Substitutions in a nanobody designed against a DUF503 protein

The target is a DUF503 domain-containing protein from Bacillota, or possibly one domain of it. Its sequence is: MIVGTAKIYLYANWVHSLKEKRMVIKSIIGKAKHRFNISIAEIENQDYHQSIVIGIACVSNSTRMANTVIQNVIEFIEENTEAVVEKVETEIL

The binder is a 116-residue nanobody that starts as: EVQLVESGGGLVQAGGSLRLSCAASGSISGFLSMGWYRQAPGKQRVVVASISNSGSIFYSNSVKGRFTISRDNAKNTVYLQMNSLKPEDTAVYYCWLLLTNVPRYWGQGTQVTVSS

Modelled complex:
């Protein structure tokens, strides 16, 4: 069993409240869940308004497919938010 | 260590064209995507175009149909062909490189100015 994981670090410089942050995160997560069969959530920096860390996981039978899904999710997120993706950490388990 | 070197900016009249290039040097491992952001005076950086390791291409709606991104994998270089330029395309254009497990790399920026 292969588990593909990624942490996606985003910066939303216009966000000045946890309410605004929650709206950005809910939009990203909702859209990604609709498009992909993945687990996705905010996993870090809950107390910081402008710093967003989203974790994703997918189950696969191959490392290549896991990496492809992760890449497709990253691309989708960049296309569907004004927040800047600053870093992506990936790990195949 | 990776460095990004941008070139090709300048002043052009509305309706004109420019071609930007960005060469990545150094050790490239874990390539995810390369692309271009732009920043107009007093505004945030916004995405212009990107190309992924799978060859998938994205354009922002404001440039779709006018700009073309391409990549020369052998040279680790991306190009942005900008046609039908408008005054609202005036900005500093930043090349970027996204690799796994390190912060995104940014170029120094190149000025593009479109006069009416």
């Amino acid at each position: 069993m292969i588990v593909g994981t990624a942490k996606i670090y985003l910066y939303a410089n216009w966000v000045h409240s946890l309410k605004e942050k929650r709206m950005v995160i809910k939009s990203i997560i909702g859209k990604a869940k609709h498009r992909f069969n993945i687990s996705i959530a905010e996993i870090e920096n809950q107390d910081y308004h402008q710093s967003i860390v989203i974790g994703i996981a997918c189950v696969s039978n191959s490392t290549r497919m896991a990496n492809t899904v992760i890449q497709n999710v990253i691309e989708f997120i960049e296309e569907n938010t004004e927040a800047v993706v600053e870093k992506v950490e990936t790990e195949i388990l | 260590e990776v460095q990004l070197v941008e070139s090709g900016g300048g002043l052009v009249q509305a309706g004109g064209s420019l071609r930007l290039s960005c060469a990545a040097s150094g050790s490239i491992s874990g390539f995810l995507s390369m692309g271009w952001y732009r920043q107009a005076p007093g505004k945030q950086r916004v995405v212009v175009a990107s190309i992924s390791n799978s060859g998938s291409i994205f354009y922002s709606n404001s440039v779709k149909g006018r700009f073309t991104i391409s990549r020369d994998n052998a040279k680790n270089t991306v190009y942005l062909q900008m046609n039908s330029l408008k005054p609202e395309d005036t900005a500093v254009y930043y090349c970027w490189l996204l690799l796994t497990n390190v912060p995104r790399y940014w170029g120094q920026g190149t000025q593009v100015t479109v006069s009416s």

Residues are numbered sequentially along each chain, not by an antibody scheme. The target's site combines an acidic helix face (Q71, E75, E78, E79), a strand from V84 to T90 that offers valines and backbone hydrogen bonds, and a loop around N13. All structures and binding effects here are computed, and none has been tested by experiment. Each mutant is made from, and compared with, the best design so far, called the template.

The first mutant is S54→H, in the binder's CDR2 loop, where the serine only grazes target E75. In terms of predicted binding, it is neither a gain nor a loss, and the template stays. The histidine cannot be placed reliably, but the tie suggests that the serine contributes little at this stage.

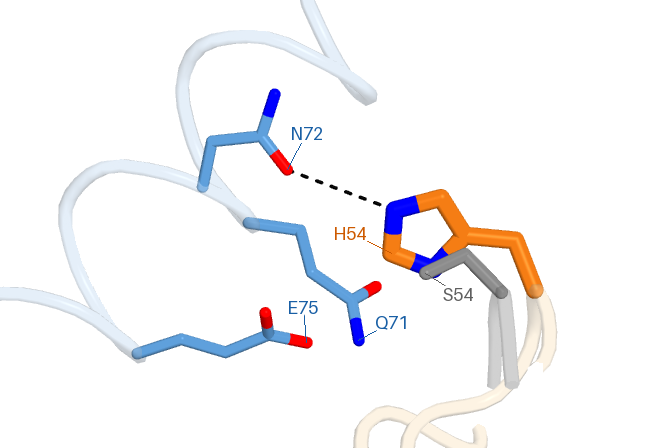
S54→H near target Q71, N72 and E75, with the old side chain in gray, the new one in orange and target residues in blue. Dashes in these pictures mark polar contacts in a single prediction; a bond that most other predictions lack is treated as absent in the text.

Next, CDR3 receives P103→D/R104→I. P103 lightly contacts target E86 and K87, while R104 forms a salt bridge with target E78, hydrogen-bonds to the backbone of V85 and pairs its own backbone with that of E86. The predicted outcome for binding is a decline. The new contacts are uncertain, and either substitution could be responsible, although aspartate may be unwelcome beside target E86.

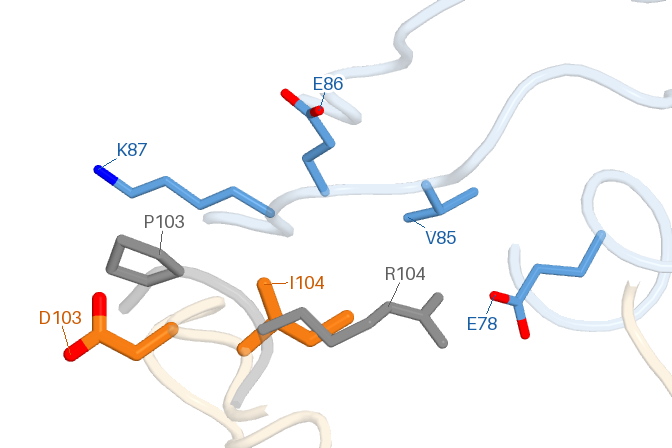
P103→D/R104→I overlaid on the template's pose, with target E78, V85, E86 and K87.

R104→P changes only that arginine, the partner of target E78, V85 and E86. Compared with the template, it is predicted to reduce affinity. No dependable pose emerges, but proline lacks an amide hydrogen and restricts the chain, so it probably disrupts the backbone pairing with E86.

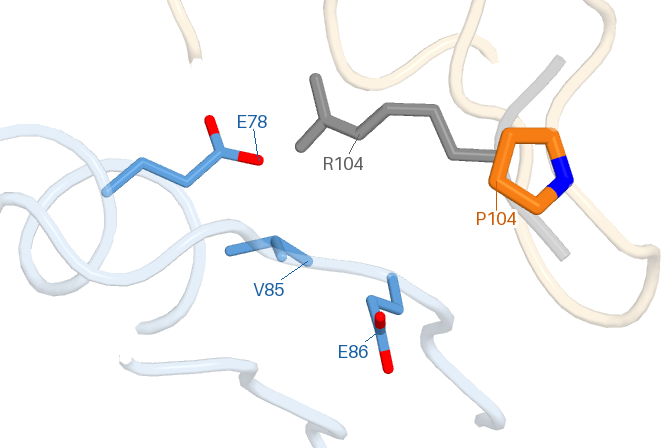
R104→P with target E78, V85 and E86.

L98→F replaces a CDR3 leucine lying just within reach of target V85, K87 and V88. For modeled binding, this is a step backward. The ring's position is unclear; it may be too bulky for the space beside the strand.

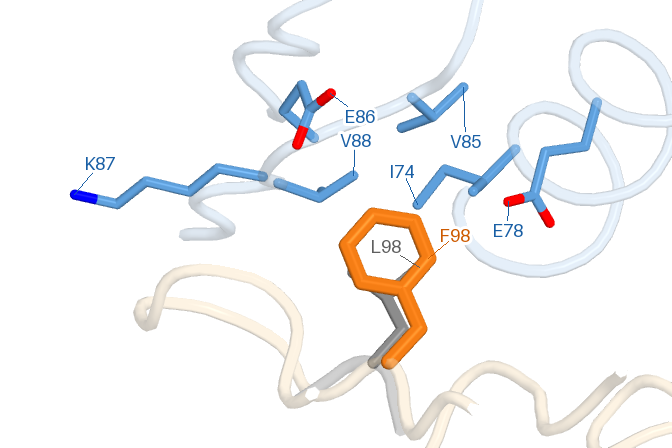
L98→F with target I74, E78 and V85 through V88.

The mutant S52→H/P103→Q spans CDR2 and CDR3. S52 rests against target E75 and hydrogen-bonds to it, while P103 skims target E86 and K87. Computed binding declines. With no trustworthy geometry and both positions changed together, the loss cannot be assigned to either.

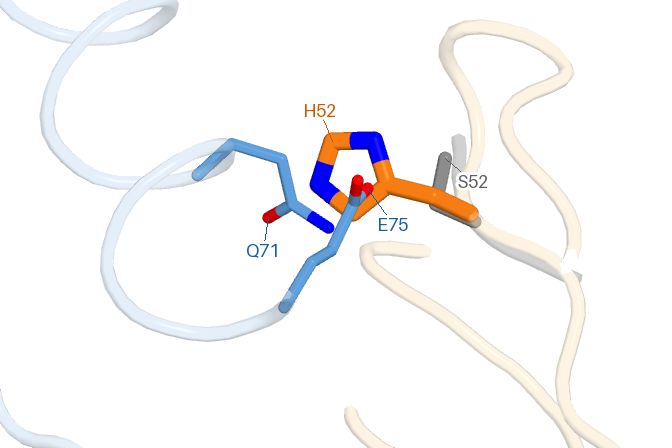
S52→H overlaid on the template's pose, with target Q71 and E75.

In CDR1, L32→K replaces a leucine that lies against target V88 and hydrogen-bonds through its backbone to target Q71. The mutant is predicted to have lower affinity than the template. Its contacts are unresolved, but placing a charge beside a nonpolar valine is a plausible cost.

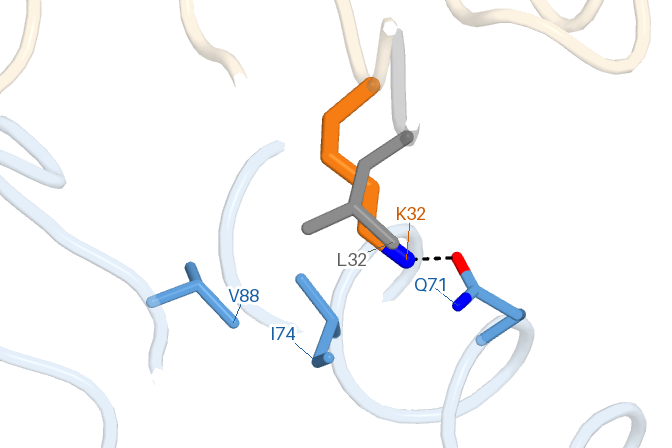
L32→K with target Q71, I74 and V88.

T100→P alters a CDR3 threonine that leans on target T90. Predicted binding is about level, so the template is kept. The proline's placement is uncertain, though the result suggests that this position needs neither the threonine hydroxyl nor a backbone amide hydrogen.

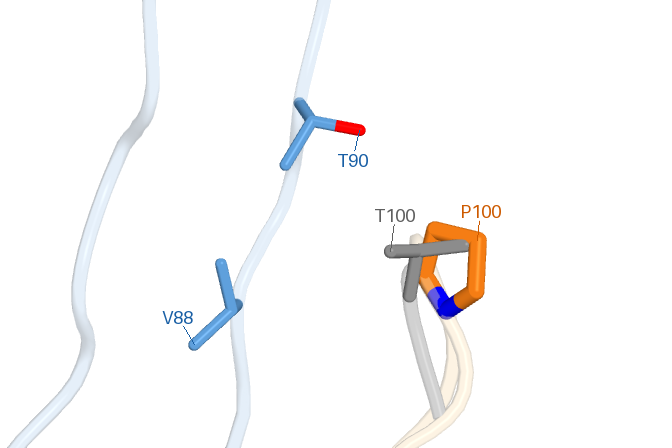
T100→P with target V88 and T90.

L32→W returns to the CDR1 leucine that touches target V88 and Q71. The expected outcome for binding is essentially no change, and the template stays. The tryptophan makes no lasting target contact, but binder N53 gains a hydrogen bond to target Q71, which may offset what is lost.

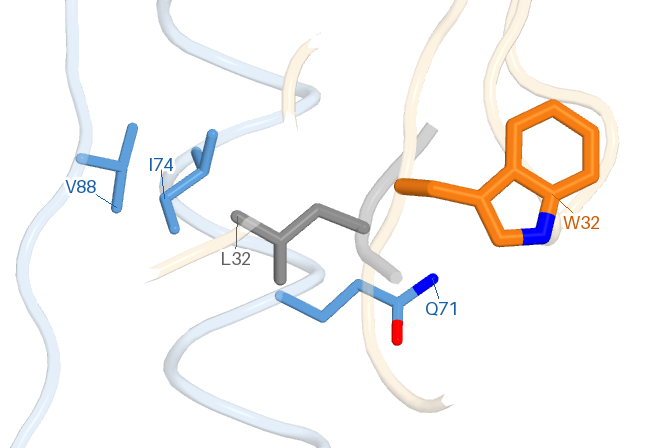
L32→W with target Q71, I74 and V88.

S52→T/F58→K changes CDR2 where it faces the helix, with S52 hydrogen-bonded to target E75 and F58 lying against target E79. Compared with the template, the pair is predicted to enhance affinity, and it becomes the new template. T52 keeps the hydrogen bond and packing with E75, and K58 still lies against E79. Lysine plausibly suits this acidic surface better than phenylalanine, but neither substitution is tested alone, so the credit belongs to the pair.

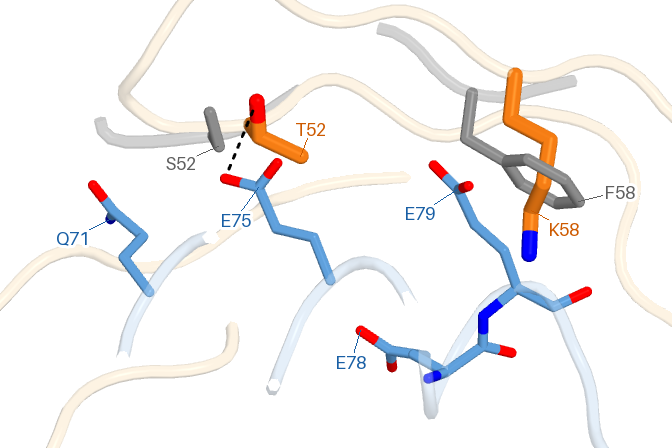
S52→T/F58→K with target Q71, E75, E78 and E79.

N101→R replaces a CDR3 asparagine that pairs backbone to backbone with target V88 and hydrogen-bonds to the backbone of target T90. In terms of predicted binding, it is a large step backward. The arginine has no well-defined pose. A short amide may fit against the strand in a way that a long, charged side chain cannot, even with target glutamates nearby.

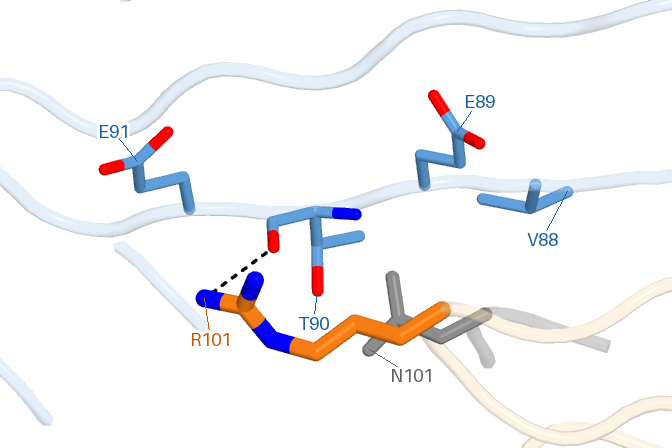
N101→R with target V88, E89, T90 and E91.

The next change is F31→Q in CDR1, where the phenylalanine makes only glancing contact with target Q71. The computed outcome is weaker binding. The glutamine cannot be located with confidence, and so slight an original contact does not explain the loss.

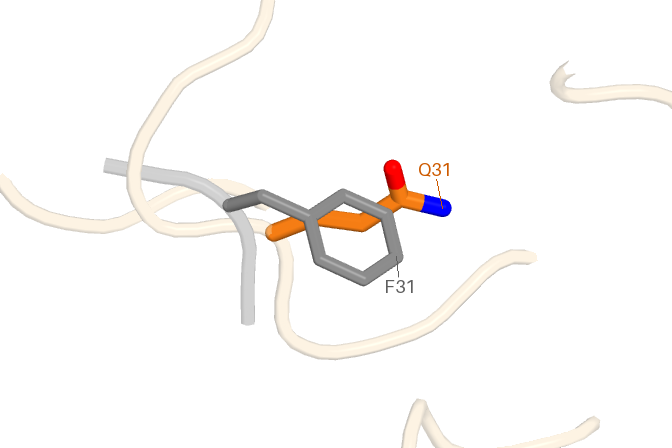
F31→Q, with no target residue close enough to be drawn.

N53→S/L98→G shortens side chains in CDR2 and CDR3. N53 brushes target Q71 and E75, and in this template L98 sits against target V85 and V88. The pair is predicted to reduce affinity sharply. The new arrangement is uncertain. Glycine probably gives up nonpolar packing and loosens the loop, though N53→S may share the blame.

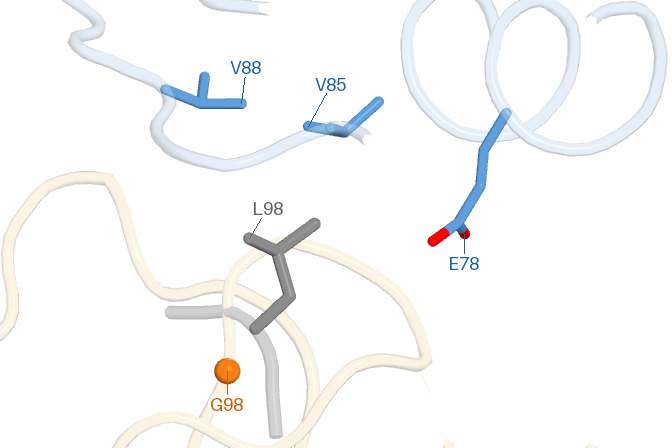
L98→G with target E78, V85 and V88.

L98→Y changes only that leucine beside target V85 and V88. In modeled binding, it falls far behind the template. Again no reliable pose is available, but both aromatic replacements lose, which suggests a space that fits leucine and accommodates rigid rings poorly.

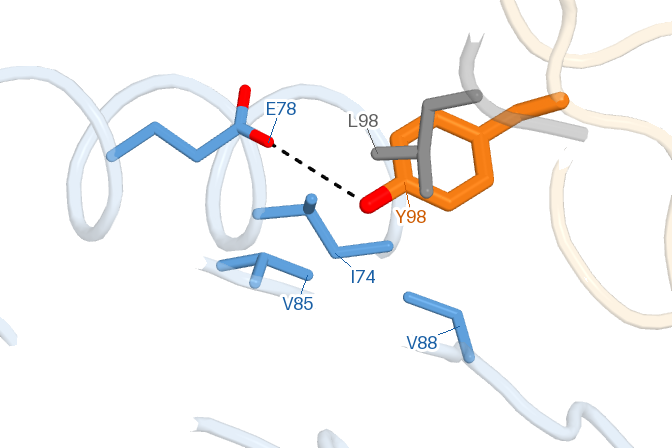
L98→Y with target I74, E78, V85 and V88.

CDR2 then receives T52→M, replacing the threonine that touches and hydrogen-bonds to target E75. The predicted outcome for binding is an improvement, and M52 joins K58 in the template. Methionine loses the hydrogen bond but stretches across target E75, E78 and E79. Glutamates have nonpolar carbons beneath their charged tips, and broader packing on these probably outweighs the lost bond.

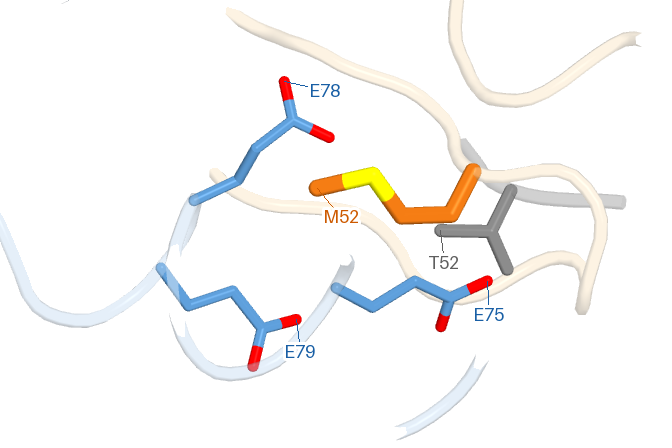
T52→M with target E75, E78 and E79.

L32→I/K58→Y alters CDR1 and CDR2. L32 contacts target V88, while K58 now lies against target E79 and hydrogen-bonds to the backbone of E78 and E79. Relative to the template, the pair is expected to lower affinity. I32 keeps V88 and adds target I74, whereas Y58 loses the hydrogen bonds and scarcely reaches E79. This points toward the loss of lysine as the cause, without isolating it.

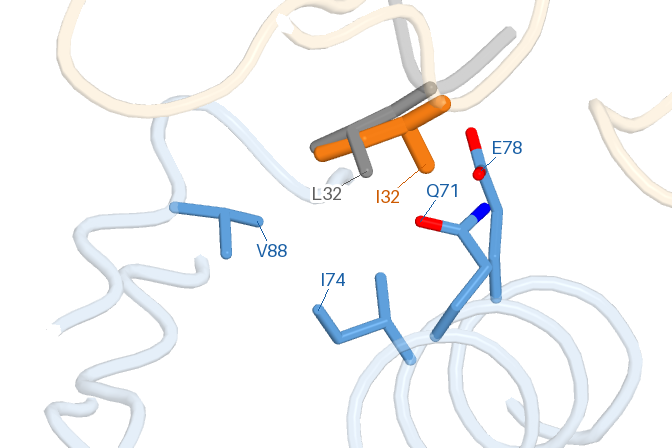
L32→I with target Q71, I74, E78 and V88.

S54→D/R104→L alters CDR2 and CDR3. S54 now hydrogen-bonds to target E75 through both backbone and side chain, and R104 retains its links to target E78, V85 and E86. For predicted binding, this is a major setback. The new contacts cannot be established. Aspartate may be repelled by E75, but leucine could also contribute.

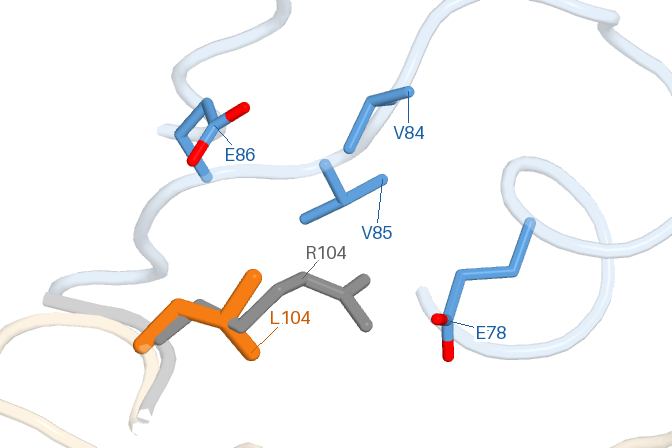
R104→L overlaid on the template's pose, with target E78, V84, V85 and E86.

The substitution R104→A shortens the CDR3 arginine that forms a salt bridge with target E78, bonds to the backbones of V85 and E86, and rests against E86. The predicted outcome for binding is a large improvement, and the mutant becomes the template. Alanine keeps the backbone pairing and packing with E86 but gives up the salt bridge and the bond to V85. Elsewhere, binder S50 gains a hydrogen bond to target E78, and binder framework residues Q44 and R45 gain hydrogen bonds to target N13. The small side chain may let the nanobody settle into a better overall fit, so a salt bridge in a model need not be worth keeping.

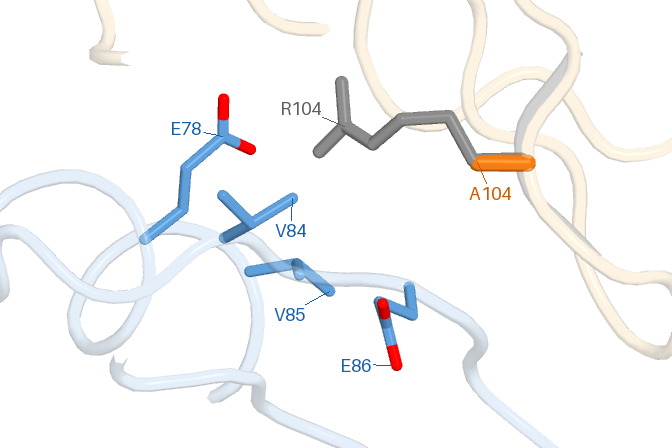
R104→A with target E78, V84, V85 and E86.

The best design overall carries S52→M/F58→K/R104→A relative to the start. It is predicted to bind far better, and its interface is modeled with confidence. Its sequence is: EVQLVESGGGLVQAGGSLRLSCAASGSISGFLSMGWYRQAPGKQRVVVASIMNSGSIKYSNSVKGRFTISRDNAKNTVYLQMNSLKPEDTAVYYCWLLLTNVPAYWGQGTQVTVSS

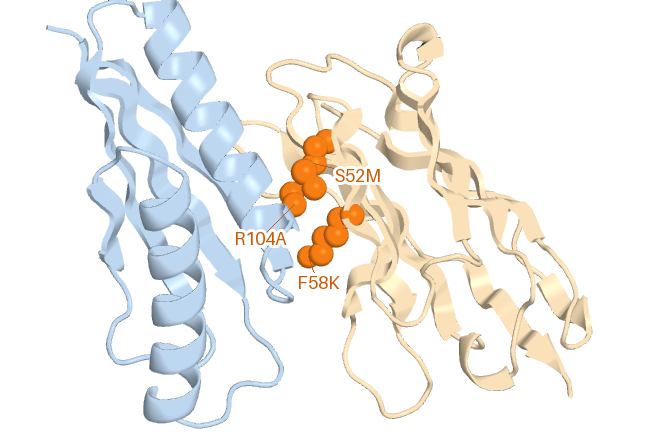
The final complex, with the target in pale blue, the binder in pale orange and the side chains that differ from the start as orange spheres.

Along the target's strand, the predictions favor backbone pairing supported by nonpolar packing. Binder N101 and A104 pair with target V88 and E86. Asparagine is preferred to arginine at 101, and alanine to arginine or proline at 104; isoleucine and leucine at 104 appear only in losing double mutants. Binder position 98 favors leucine over aromatic rings against target V85 and V88, and position 32 accepts leucine or tryptophan but disfavors lysine. Binder Y37 and W106 cover target V84, and W96 meets target E78 and V85, though these positions were never varied.

Along the acidic helix, the predictions favor a flexible, nonpolar methionine at binder position 52 and a lysine at 58, which in the final model bonds to the backbone of target E78 and T81. Binder serines 33, 50 and 54 supply hydrogen bonds to target E78 and E75. F31 is best retained, although its contacts do not show why. New acidic residues near the target's glutamates and glycine at binder position 98 are best avoided, with the caution that both were seen only alongside another substitution.